# An antibody Fv at the surface of an N-deoxyribosyltransferase

The target is an N-deoxyribosyltransferase from unclassified Caudoviricetes, possibly a single domain of it.

Target sequence: MKKIYISQAMRGRKDSVIREERLEVIDLLKQKYDDVEILDSLIDDYPPSYIKKESLWYLAKSLEILAEADATYFIDGWSGCRGCEIEHLACEEYGIEIIHD

Starting Fv, numbered sequentially along its heavy (H:) and light (L:) chains: VH: QVQLVQSGAEVRKPGASVTVSCKTSGYNFTEFNIVWVRQAPGQGLEWMGVINPDNGETYFAQKFKGRVTLTRDTSTSTVFMELSSLRSDDTAIYYCARGGFADDPSEYGGYGRFWGQGTLVTVSS VL: DIVMTQSPLSLPVTPGEAASISCRSSQSLLDSDGNNALDWYLQKPGQSPQLLIYLASSRRTGVPHRFSGSGSGTEFTLKISRVEAEDVGVYYCMQSLSPPTFGQGTKVEIK

Structure prediction before any mutation:
């Protein structure tokens, strides 16, 4: 079972565009790999009221999921996105394979 | 594997009607819009209209309002495009394409990410 | 209707060279979300159209990185950094801010 994380720029983007991009990548990965689990990077929880840096809280949740990954797929447009840049650096520094950037 | 397979070529006389079918497979039929685009010989692409296959709602380019009818059959995952009152300048290849999510409030059906093979309709006297 | 004007209409290229296609709209394509409702399609000889770029600059999954889209408002550009033989065909821009309309097409061919 190959666990693949998907990194995708989300700030300021329509949910439908994000969903469709992700769906097309998932379909591509399932065609390429016989035994693959797609790790869902979409966080649908909310930070507790004591959290002051909400975007950092969401990034932390994403990094927890990334820690399970064998590889990461970066959807085009990730470069210049702060969260995606941090995830990319984490993949480089902690030895998570980058299968697309 | 998302596929859109269109019905075969058609020949009609001016004033007749034609129906082109677009059978989909490899995805949940009612989840995505279906758009229609045509291309006259040696010419560019022309957007015709869109159907939401979940609720049957349609939108058409002004040029085709009153002449184009889009319907669907959810039991066969098929969309039908009927063009009436045919003229010789309706000779074209007609394409169906899968657009964006049907539940998106997009009026025009999103991007054509998957396309049928095209259906040649020839209108000649 | 929003008129889409492409230039050039014919673009003979040498393999390995860059190519650039311009698309101009009769009015701004910025929507209320700040996105440019402008897409690029390629129709290879004898094939159905295929989506390359959406929202002016977003590359569709699986499209080679040598394709890039840019521009905003009324002026848009598709660039191919190093043209390959498989890139021949007709390129269309399309707006989706109102009922969609296509540019006239730019035929790219190897010279």

Every structure and outcome here is a computed prediction, not a laboratory measurement.

## The heavy-chain loop and the target helix

The first mutant combines H:glycine 100 to serine with H:phenylalanine 101 to leucine, and is predicted to bind more tightly than the starting Fv. Both replacements lie in CDR-H3. H:Phe101 rests against Arg19, Glu20 and Leu23 of a target helix (target residues carry no prefix). Leucine gives up Leu23, adds Ser16 and makes a backbone hydrogen bond to Glu20, which also gains a hydrogen bond from H:Tyr111. H:Ser100, like the glycine, only grazes Glu20. The loop may sit better with the smaller leucine, though neither replacement is tested alone. This mutant becomes the reference, the design on which further replacements are made.

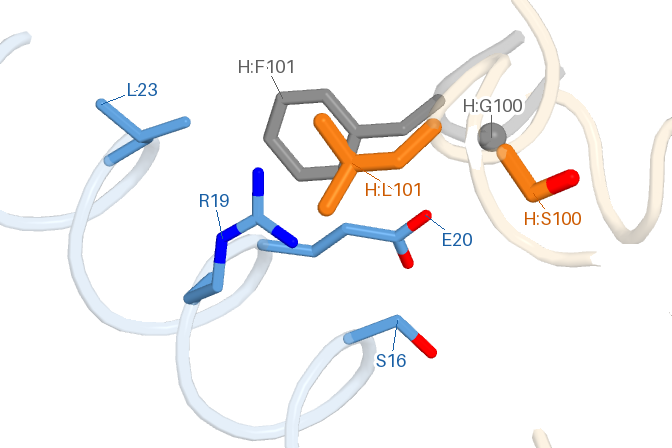
H:phenylalanine 101 to leucine and H:glycine 100 to serine, with old side chains in gray, new ones in orange and target Ser16, Arg19, Glu20 and Leu23 in blue. Only one of the repeated predictions is pictured each time, with dashes for its possible hydrogen bonds; only those that persist from model to model count as bonds in the text.

Next come H:leucine 101 to tyrosine, L:arginine 59 to tyrosine and L:threonine 61 to phenylalanine. The predicted effect is strongly negative, and the reference stays. In its CDR-L2, L:Arg59 forms a salt bridge with Asp76, while L:Thr61 lies against Glu24 and Val25. The mutant has no reliable placement on the target, so lost charge and added aromatic bulk are only possible causes.

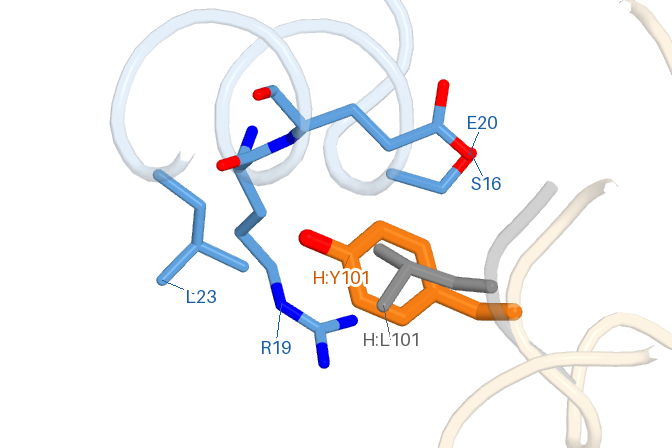
H:leucine 101 to tyrosine, overlaid on the reference pose beside Ser16, Arg19, Glu20 and Leu23.

## Around Lys14 and Ser16

The set H:glutamate 107 to proline, H:glycine 112 to leucine and L:alanine 37 to tyrosine is expected to help, and is carried forward. In CDR-L1, the short alanine has no lasting target contact, whereas L:Tyr37 reaches far enough to hydrogen-bond with Lys14 in a target loop. The heavy-chain replacements make no steady contact but may reshape CDR-H3, since H:Tyr111 now also packs against Glu20.

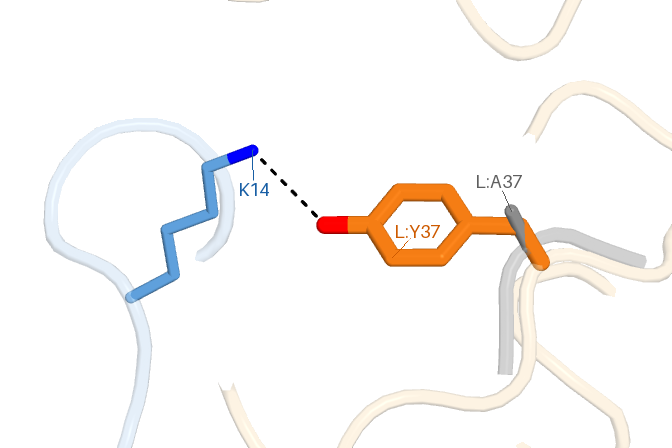
L:alanine 37 to tyrosine, shown with Lys14.

With H:aspartate 104 to glutamine, L:tyrosine 54 to methionine and L:arginine 59 to asparagine, the Fv is predicted to bind much more weakly. In the reference, which is retained, H:Asp104 pairs with Lys14 and hydrogen-bonds to Ser16, although it lies near the like charge of Glu20. The framework residue L:Tyr54 hydrogen-bonds to Glu21. No dependable complex emerges for the mutant, plausibly because neutral amides cannot replace the salt bridges to Lys14 and Asp76, and methionine lacks the tyrosine hydroxyl.

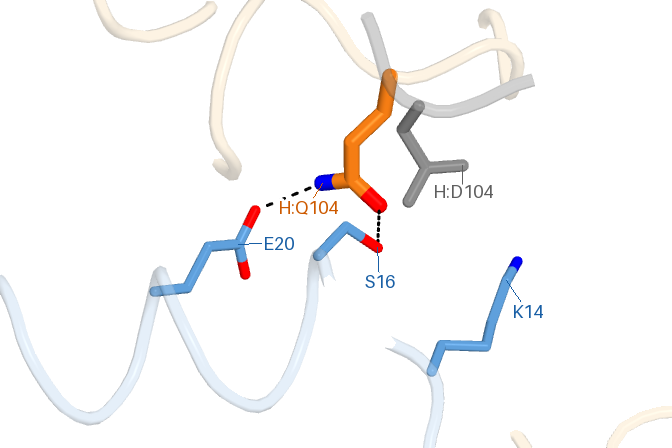
H:aspartate 104 to glutamine, shown with Lys14, Ser16 and Glu20.

Another mutant carries H:serine 100 to tyrosine, H:leucine 101 to isoleucine and H:aspartate 104 to serine. It is predicted to diminish binding sharply and is dropped. Its pose is uncertain, but chemistry suggests several problems: serine cannot form the salt bridge to Lys14, isoleucine branches closer to the backbone than leucine, and tyrosine may crowd the loop near Glu20.

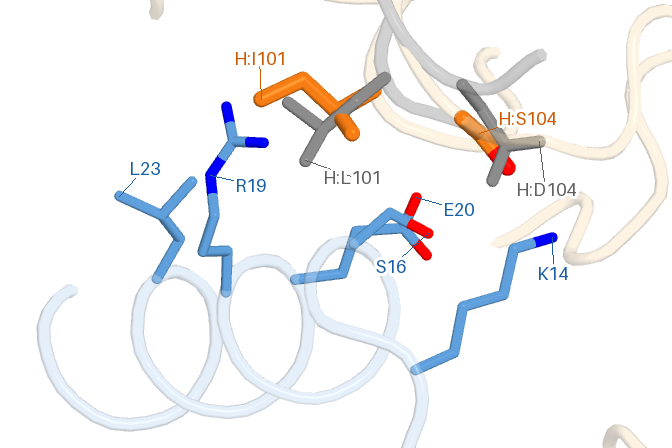
H:leucine 101 to isoleucine and H:aspartate 104 to serine, overlaid on the reference pose with Lys14, Ser16, Arg19, Glu20 and Leu23.

## Glu20 and the neighboring loops

Together, H:isoleucine 34 to methionine, H:tyrosine 111 to alanine and L:asparagine 35 to aspartate are predicted to be advantageous, giving a new reference. Glu20 loses H:Tyr111 and the backbone hydrogen bond from H:Leu101, but H:Phe32 and H:Arg113 now pack against it, and H:Asp104 is no longer close enough to repel it. L:Asp33 gains a salt bridge to Lys14, which position L:35 merely brushes before and after. H:Met34 makes no steady contact. Better packing and charge pairing apparently outweigh the lost hydrogen bonds.

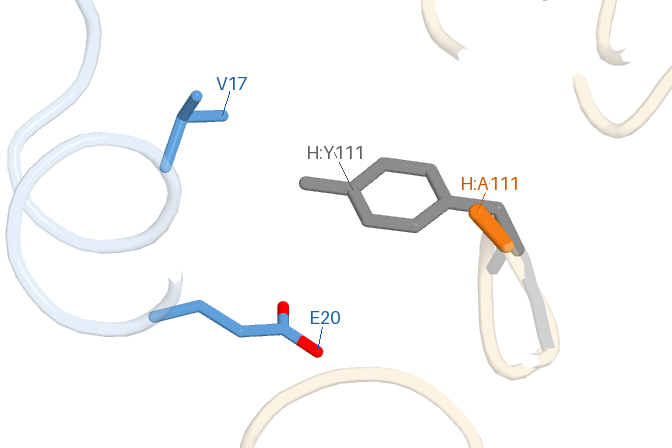
H:tyrosine 111 to alanine, shown with Val17 and Glu20.

The combination of H:phenylalanine 32 to asparagine, L:aspartate 35 to glutamate and L:arginine 59 to isoleucine is expected to hurt considerably, and is not kept. In CDR-H1, the small polar asparagine hardly reaches Glu20, where the ring had packed. L:Glu35 loses touch with Lys14, and the L:Asp33 salt bridge disappears. L:Ile59 still packs against Asp76 and makes a backbone hydrogen bond to it, but offers no countercharge. That bond and new packing of L:Thr61 on Leu28 seem insufficient compensation.

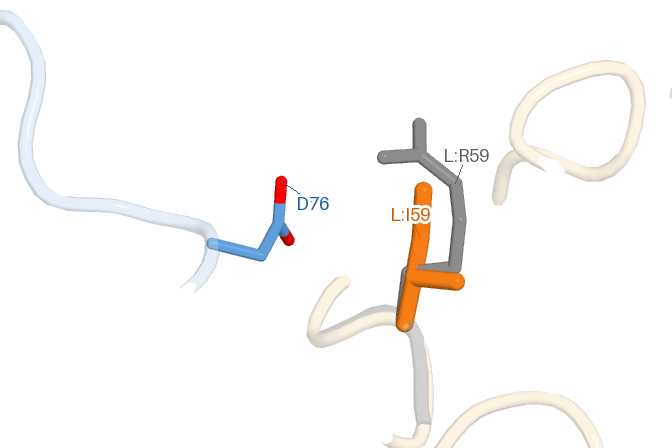
L:arginine 59 to isoleucine, shown with Asp76.

For H:serine 100 to phenylalanine, H:leucine 101 to phenylalanine and H:arginine 113 to tryptophan, the predicted effect is markedly negative. The reference stands, with H:Arg113 bridging Glu20 and Glu24, a helical turn apart. Tryptophan cannot balance those charges, and the added rings may crowd CDR-H3, although no trustworthy pose is available to check. Phenylalanine at H:101 does pack against the helix in the starting Fv, so it is not inherently excluded.

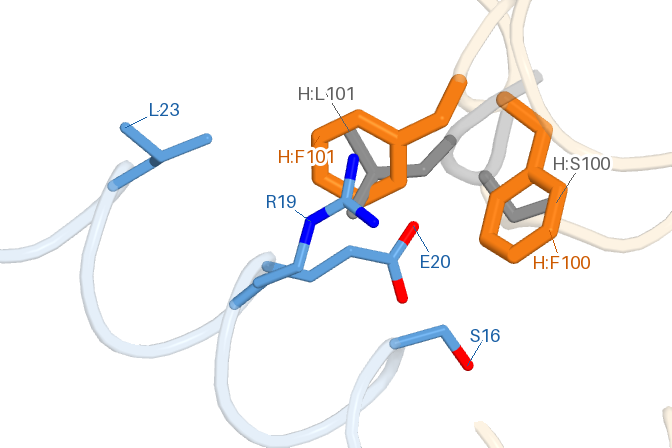
H:leucine 101 to phenylalanine and H:serine 100 to phenylalanine, shown with Ser16, Arg19, Glu20 and Leu23.

## CDR-L1 and its surroundings

A mutant with H:serine 100 to lysine, L:aspartate 35 to isoleucine and L:tyrosine 37 to glutamate is predicted to bind more weakly, and is set aside. L:Glu37 turns the hydrogen bond with Lys14 into a salt bridge, and L:Ile35 packs against the same lysine. H:Lys100 only skims Glu20, as serine does. These contacts look favorable and do not explain the result.

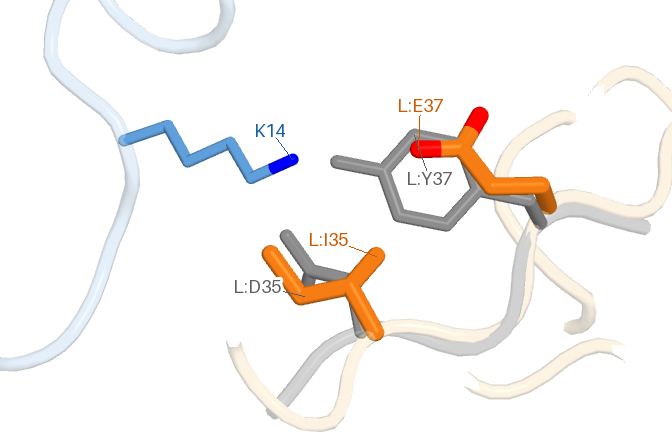
L:aspartate 35 to isoleucine and L:tyrosine 37 to glutamate, shown with Lys14.

Introducing H:glycine 99 to asparagine, L:aspartate 35 to tryptophan and L:arginine 59 to serine is predicted to be very damaging, leaving the reference unchanged. H:Gly99 and L:Asp35 make only glancing contact with Glu20 and Lys14, respectively, while L:Arg59 pairs with Asp76. The mutant cannot be positioned with confidence. Loss of that ion pair is one candidate cause, and a side chain in place of glycine could also disturb CDR-H3.

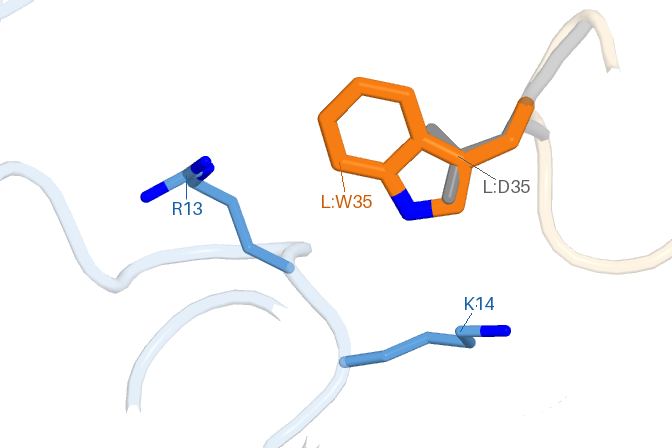
L:aspartate 35 to tryptophan, overlaid on the reference pose near Arg13 and Lys14.

The replacements H:asparagine 33 to tyrosine, H:serine 106 to asparagine and L:asparagine 36 to tyrosine are predicted to boost binding, and enter the reference. None of these positions, in CDR-H1, CDR-H3 and CDR-L1, touches the target steadily before or after. The contacts offer no explanation, though each has an interface residue nearby in sequence and might help support its loop.

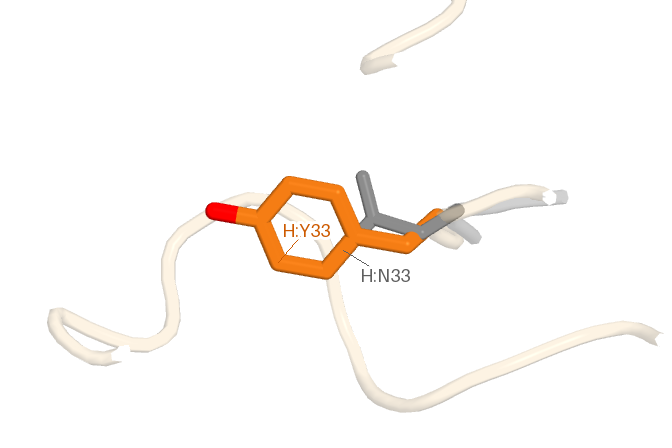
H:asparagine 33 to tyrosine, with no target residue near enough to be drawn.

## The acidic face of the helix and Asp76

Combining H:leucine 101 to threonine, L:tyrosine 54 to arginine and L:arginine 59 to glutamate is expected to hurt greatly, so the reference is kept. No convincing pose is obtained. Threonine offers less surface to Ser16, Arg19 and Glu20, and glutamate would put a negative charge beside Asp76. Arginine might in principle complement Glu21 in place of the tyrosine, but any such benefit is hidden here.

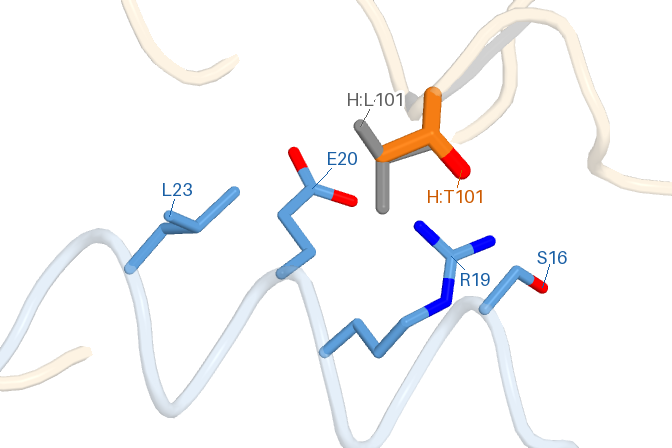
H:leucine 101 to threonine, overlaid on the reference pose with Ser16, Arg19, Glu20 and Leu23.

The mutant bearing H:arginine 113 to proline, L:arginine 59 to lysine and L:arginine 60 to threonine is predicted to bind far more weakly and is discarded. In the reference, H:Arg113 and L:Arg60 converge on Glu24 from opposite chains. Proline and threonine remove these charges, and proline also restricts the backbone. Lysine preserves the charge that faces Asp76, yet the modelled complex is unreliable, perhaps because Glu20 and Glu24 lose their partners.

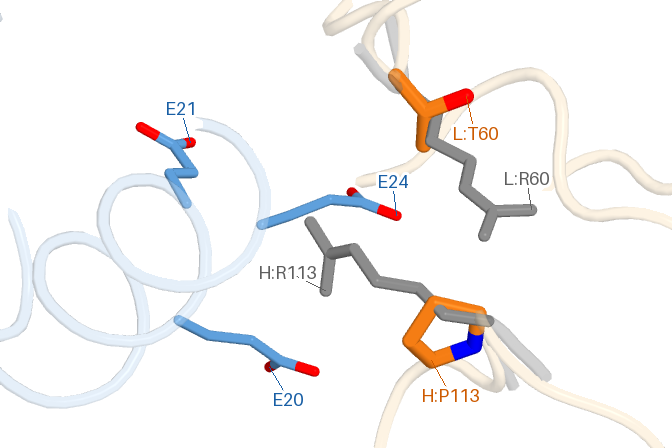
H:arginine 113 to proline and L:arginine 60 to threonine, overlaid on the reference pose with Glu20, Glu21 and Glu24.

Taken together, H:leucine 101 to methionine, H:arginine 113 to serine and L:tyrosine 37 to arginine have a large negative predicted effect and are not adopted. Methionine packs against the same residues as leucine, but H:Ser113 scarcely reaches Glu20 and Glu24, and the arginine's salt bridges are gone. L:Arg37 brings a positive charge close to Lys14. That lysine gains salt bridges to L:Asp31 and L:Asp35, while H:Asp104 loses both Lys14 and Ser16. The disrupted charge pairing is a likelier cause than the methionine.

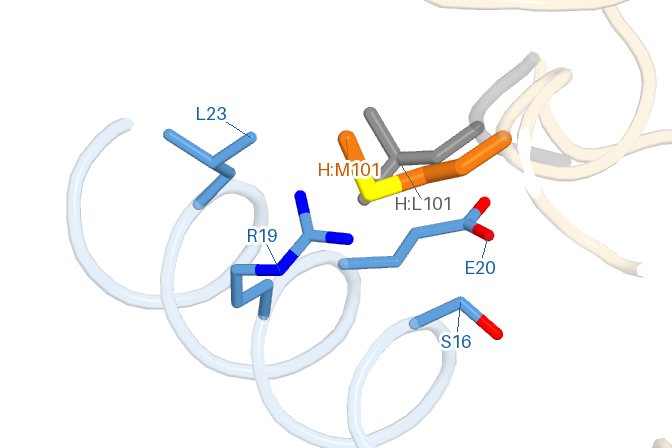
H:leucine 101 to methionine, shown with Ser16, Arg19, Glu20 and Leu23.

## Partners of Glu20, Glu21 and Glu24

The group H:serine 100 to glycine, H:phenylalanine 114 to leucine and L:arginine 60 to glycine is predicted to diminish binding substantially, and the reference remains. Without a side chain, L:Gly60 loses the packing and salt bridge at Glu24 and only brushes the target's Asp101. H:Leu114 loses the phenylalanine's faint contact with Glu24, and H:Gly100 still grazes Glu20. H:Phe32 stops packing against Glu20. H:Arg113 now packs against Glu24, but apparently cannot make up for these losses.

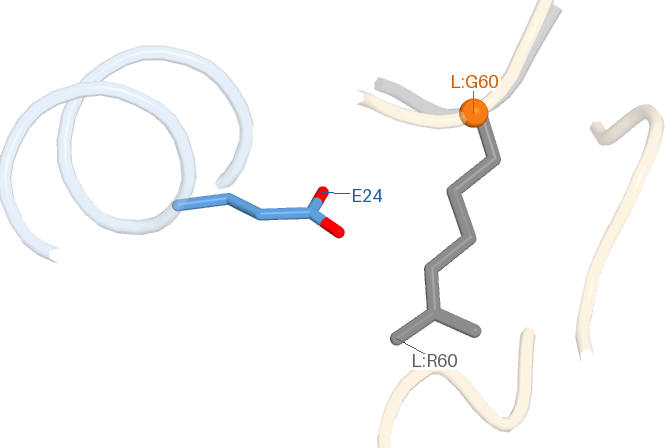
L:arginine 60 to glycine, shown with Glu24.

A further mutant joins H:phenylalanine 32 to leucine, H:proline 105 to phenylalanine and H:arginine 113 to tyrosine. It is predicted to be severely damaging and is not retained. The old phenylalanine and arginine both pack against Glu20, while the proline lightly touches Lys14. With the new pose undetermined, one can only infer that tyrosine is a poor substitute for a charge between Glu20 and Glu24, or that the loop misses its rigid proline.

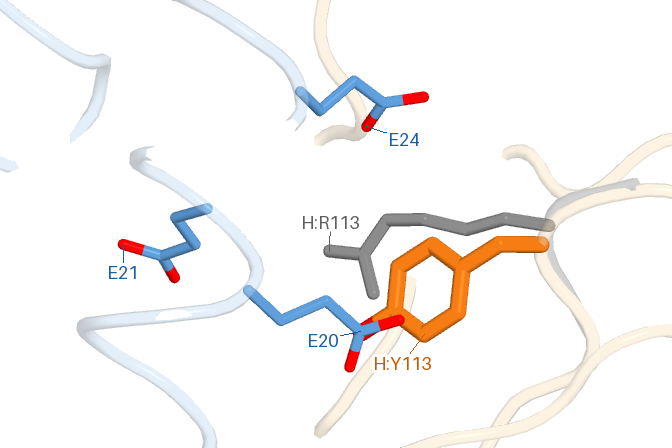
H:arginine 113 to tyrosine, overlaid on the reference pose with Glu20, Glu21 and Glu24.

Pairing H:serine 100 to lysine and H:leucine 101 to methionine with L:tyrosine 54 to phenylalanine is expected to hurt badly, so the reference holds. Phenylalanine lacks the hydroxyl that bonds to Glu21, and its ring makes only slight contact with Val17 and Glu21. H:Lys100 now approaches the like charge of Lys14, and neither H:Met101 nor H:Asp104 packs against Ser16. A new salt bridge from H:Arg98 to Glu20 and packing of L:Asp33 on Lys14 seem unable to offset this.

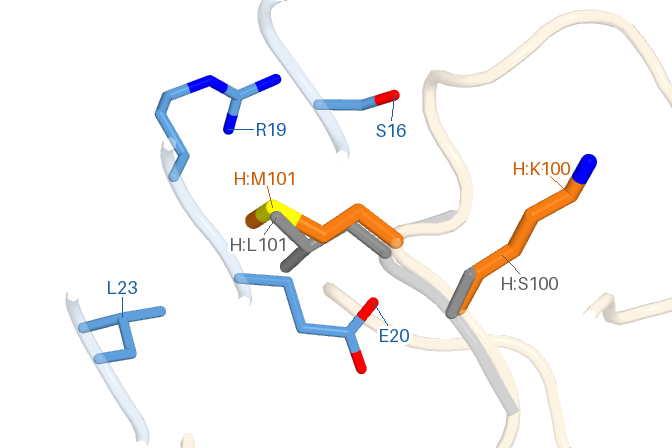
H:leucine 101 to methionine and H:serine 100 to lysine, shown with Ser16, Arg19, Glu20 and Leu23.

With H:arginine 113 to histidine, H:phenylalanine 114 to histidine and L:arginine 59 to lysine, the predicted effect is negative, and the reference is unchanged. Both histidines pack against Glu24, and H:His114 hydrogen-bonds to it. Histidine is mostly neutral, however, and the salt bridges from H:113 vanish. L:Arg60 also leaves Glu24, which pairs with H:Arg98 instead. L:Lys59 still packs against Asp76 but shifts its salt bridge to Asp101. The rearranged network appears to be only a partial substitute.

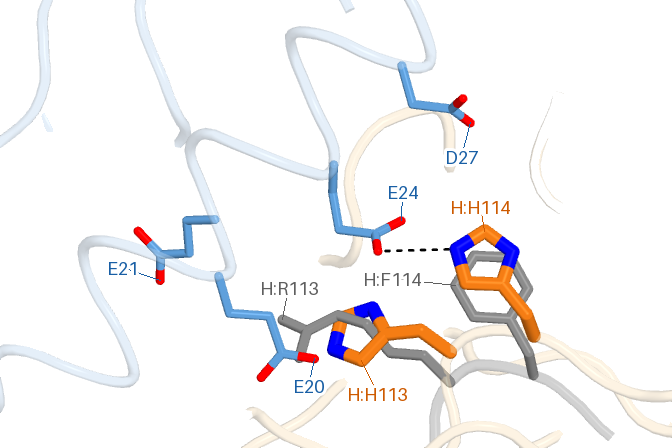
H:arginine 113 to histidine and H:phenylalanine 114 to histidine, shown with Glu20, Glu21, Glu24 and Asp27.

## The interface as a whole

The best design is the reference that gained H:Tyr33, H:Asn106 and L:Tyr36. It is predicted to bind much more tightly than the starting Fv, with a confidently modelled interface.

Final Fv: VH: QVQLVQSGAEVRKPGASVTVSCKTSGYNFTEFYMVWVRQAPGQGLEWMGVINPDNGETYFAQKFKGRVTLTRDTSTSTVFMELSSLRSDDTAIYYCARGSLADDPNPYGGALRFWGQGTLVTVSS VL: DIVMTQSPLSLPVTPGEAASISCRSSQSLLDSDGDYYLDWYLQKPGQSPQLLIYLASSRRTGVPHRFSGSGSGTEFTLKISRVEAEDVGVYYCMQSLSPPTFGQGTKVEIK

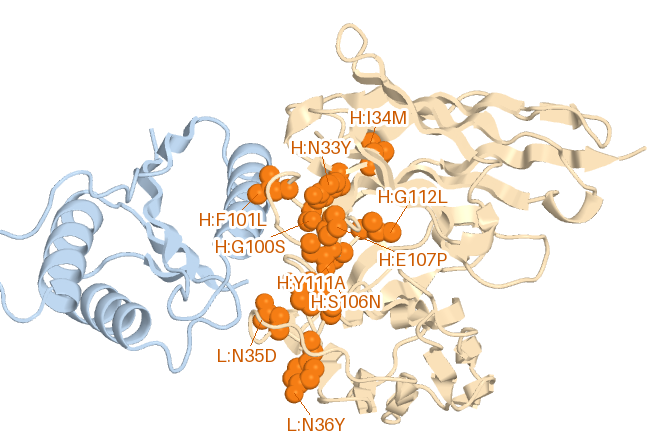
The final complex, with the target in pale blue, the Fv in pale orange and side chains that differ from the start as orange spheres.

The predictions favor long, positive side chains opposite the target's acidic residues: H:Arg113 between Glu20 and Glu24, L:Arg60 at Glu24 and L:Arg59 at Asp76. Every mutant that replaces one of these arginines is predicted to bind more weakly, though always alongside other replacements. The basic side calls for carboxylates, with H:Asp103 at Arg19, and H:Asp104 and L:Asp33 at Lys14. Tyrosines supply hydrogen bonds from L:37 to Lys14 and from L:54 to Glu21.

Nonpolar packing complements these polar contacts. H:Leu101 covers Ser16, Arg19 and Glu20, H:Phe32 lies against Glu20, and L:Leu55 meets Val17. At the edge, L:Thr61 touches Glu24, and the framework residues L:Gly62 and L:His65 hydrogen-bond to Asp101.

The predictions disfavor combinations that put bulky residues at H:100, positive charge near Lys14 or negative charge near Asp76, or that remove the hydroxyl of L:Tyr54. They favor keeping the established salt bridges while adjusting the surrounding loops, including positions that never steadily touch the target.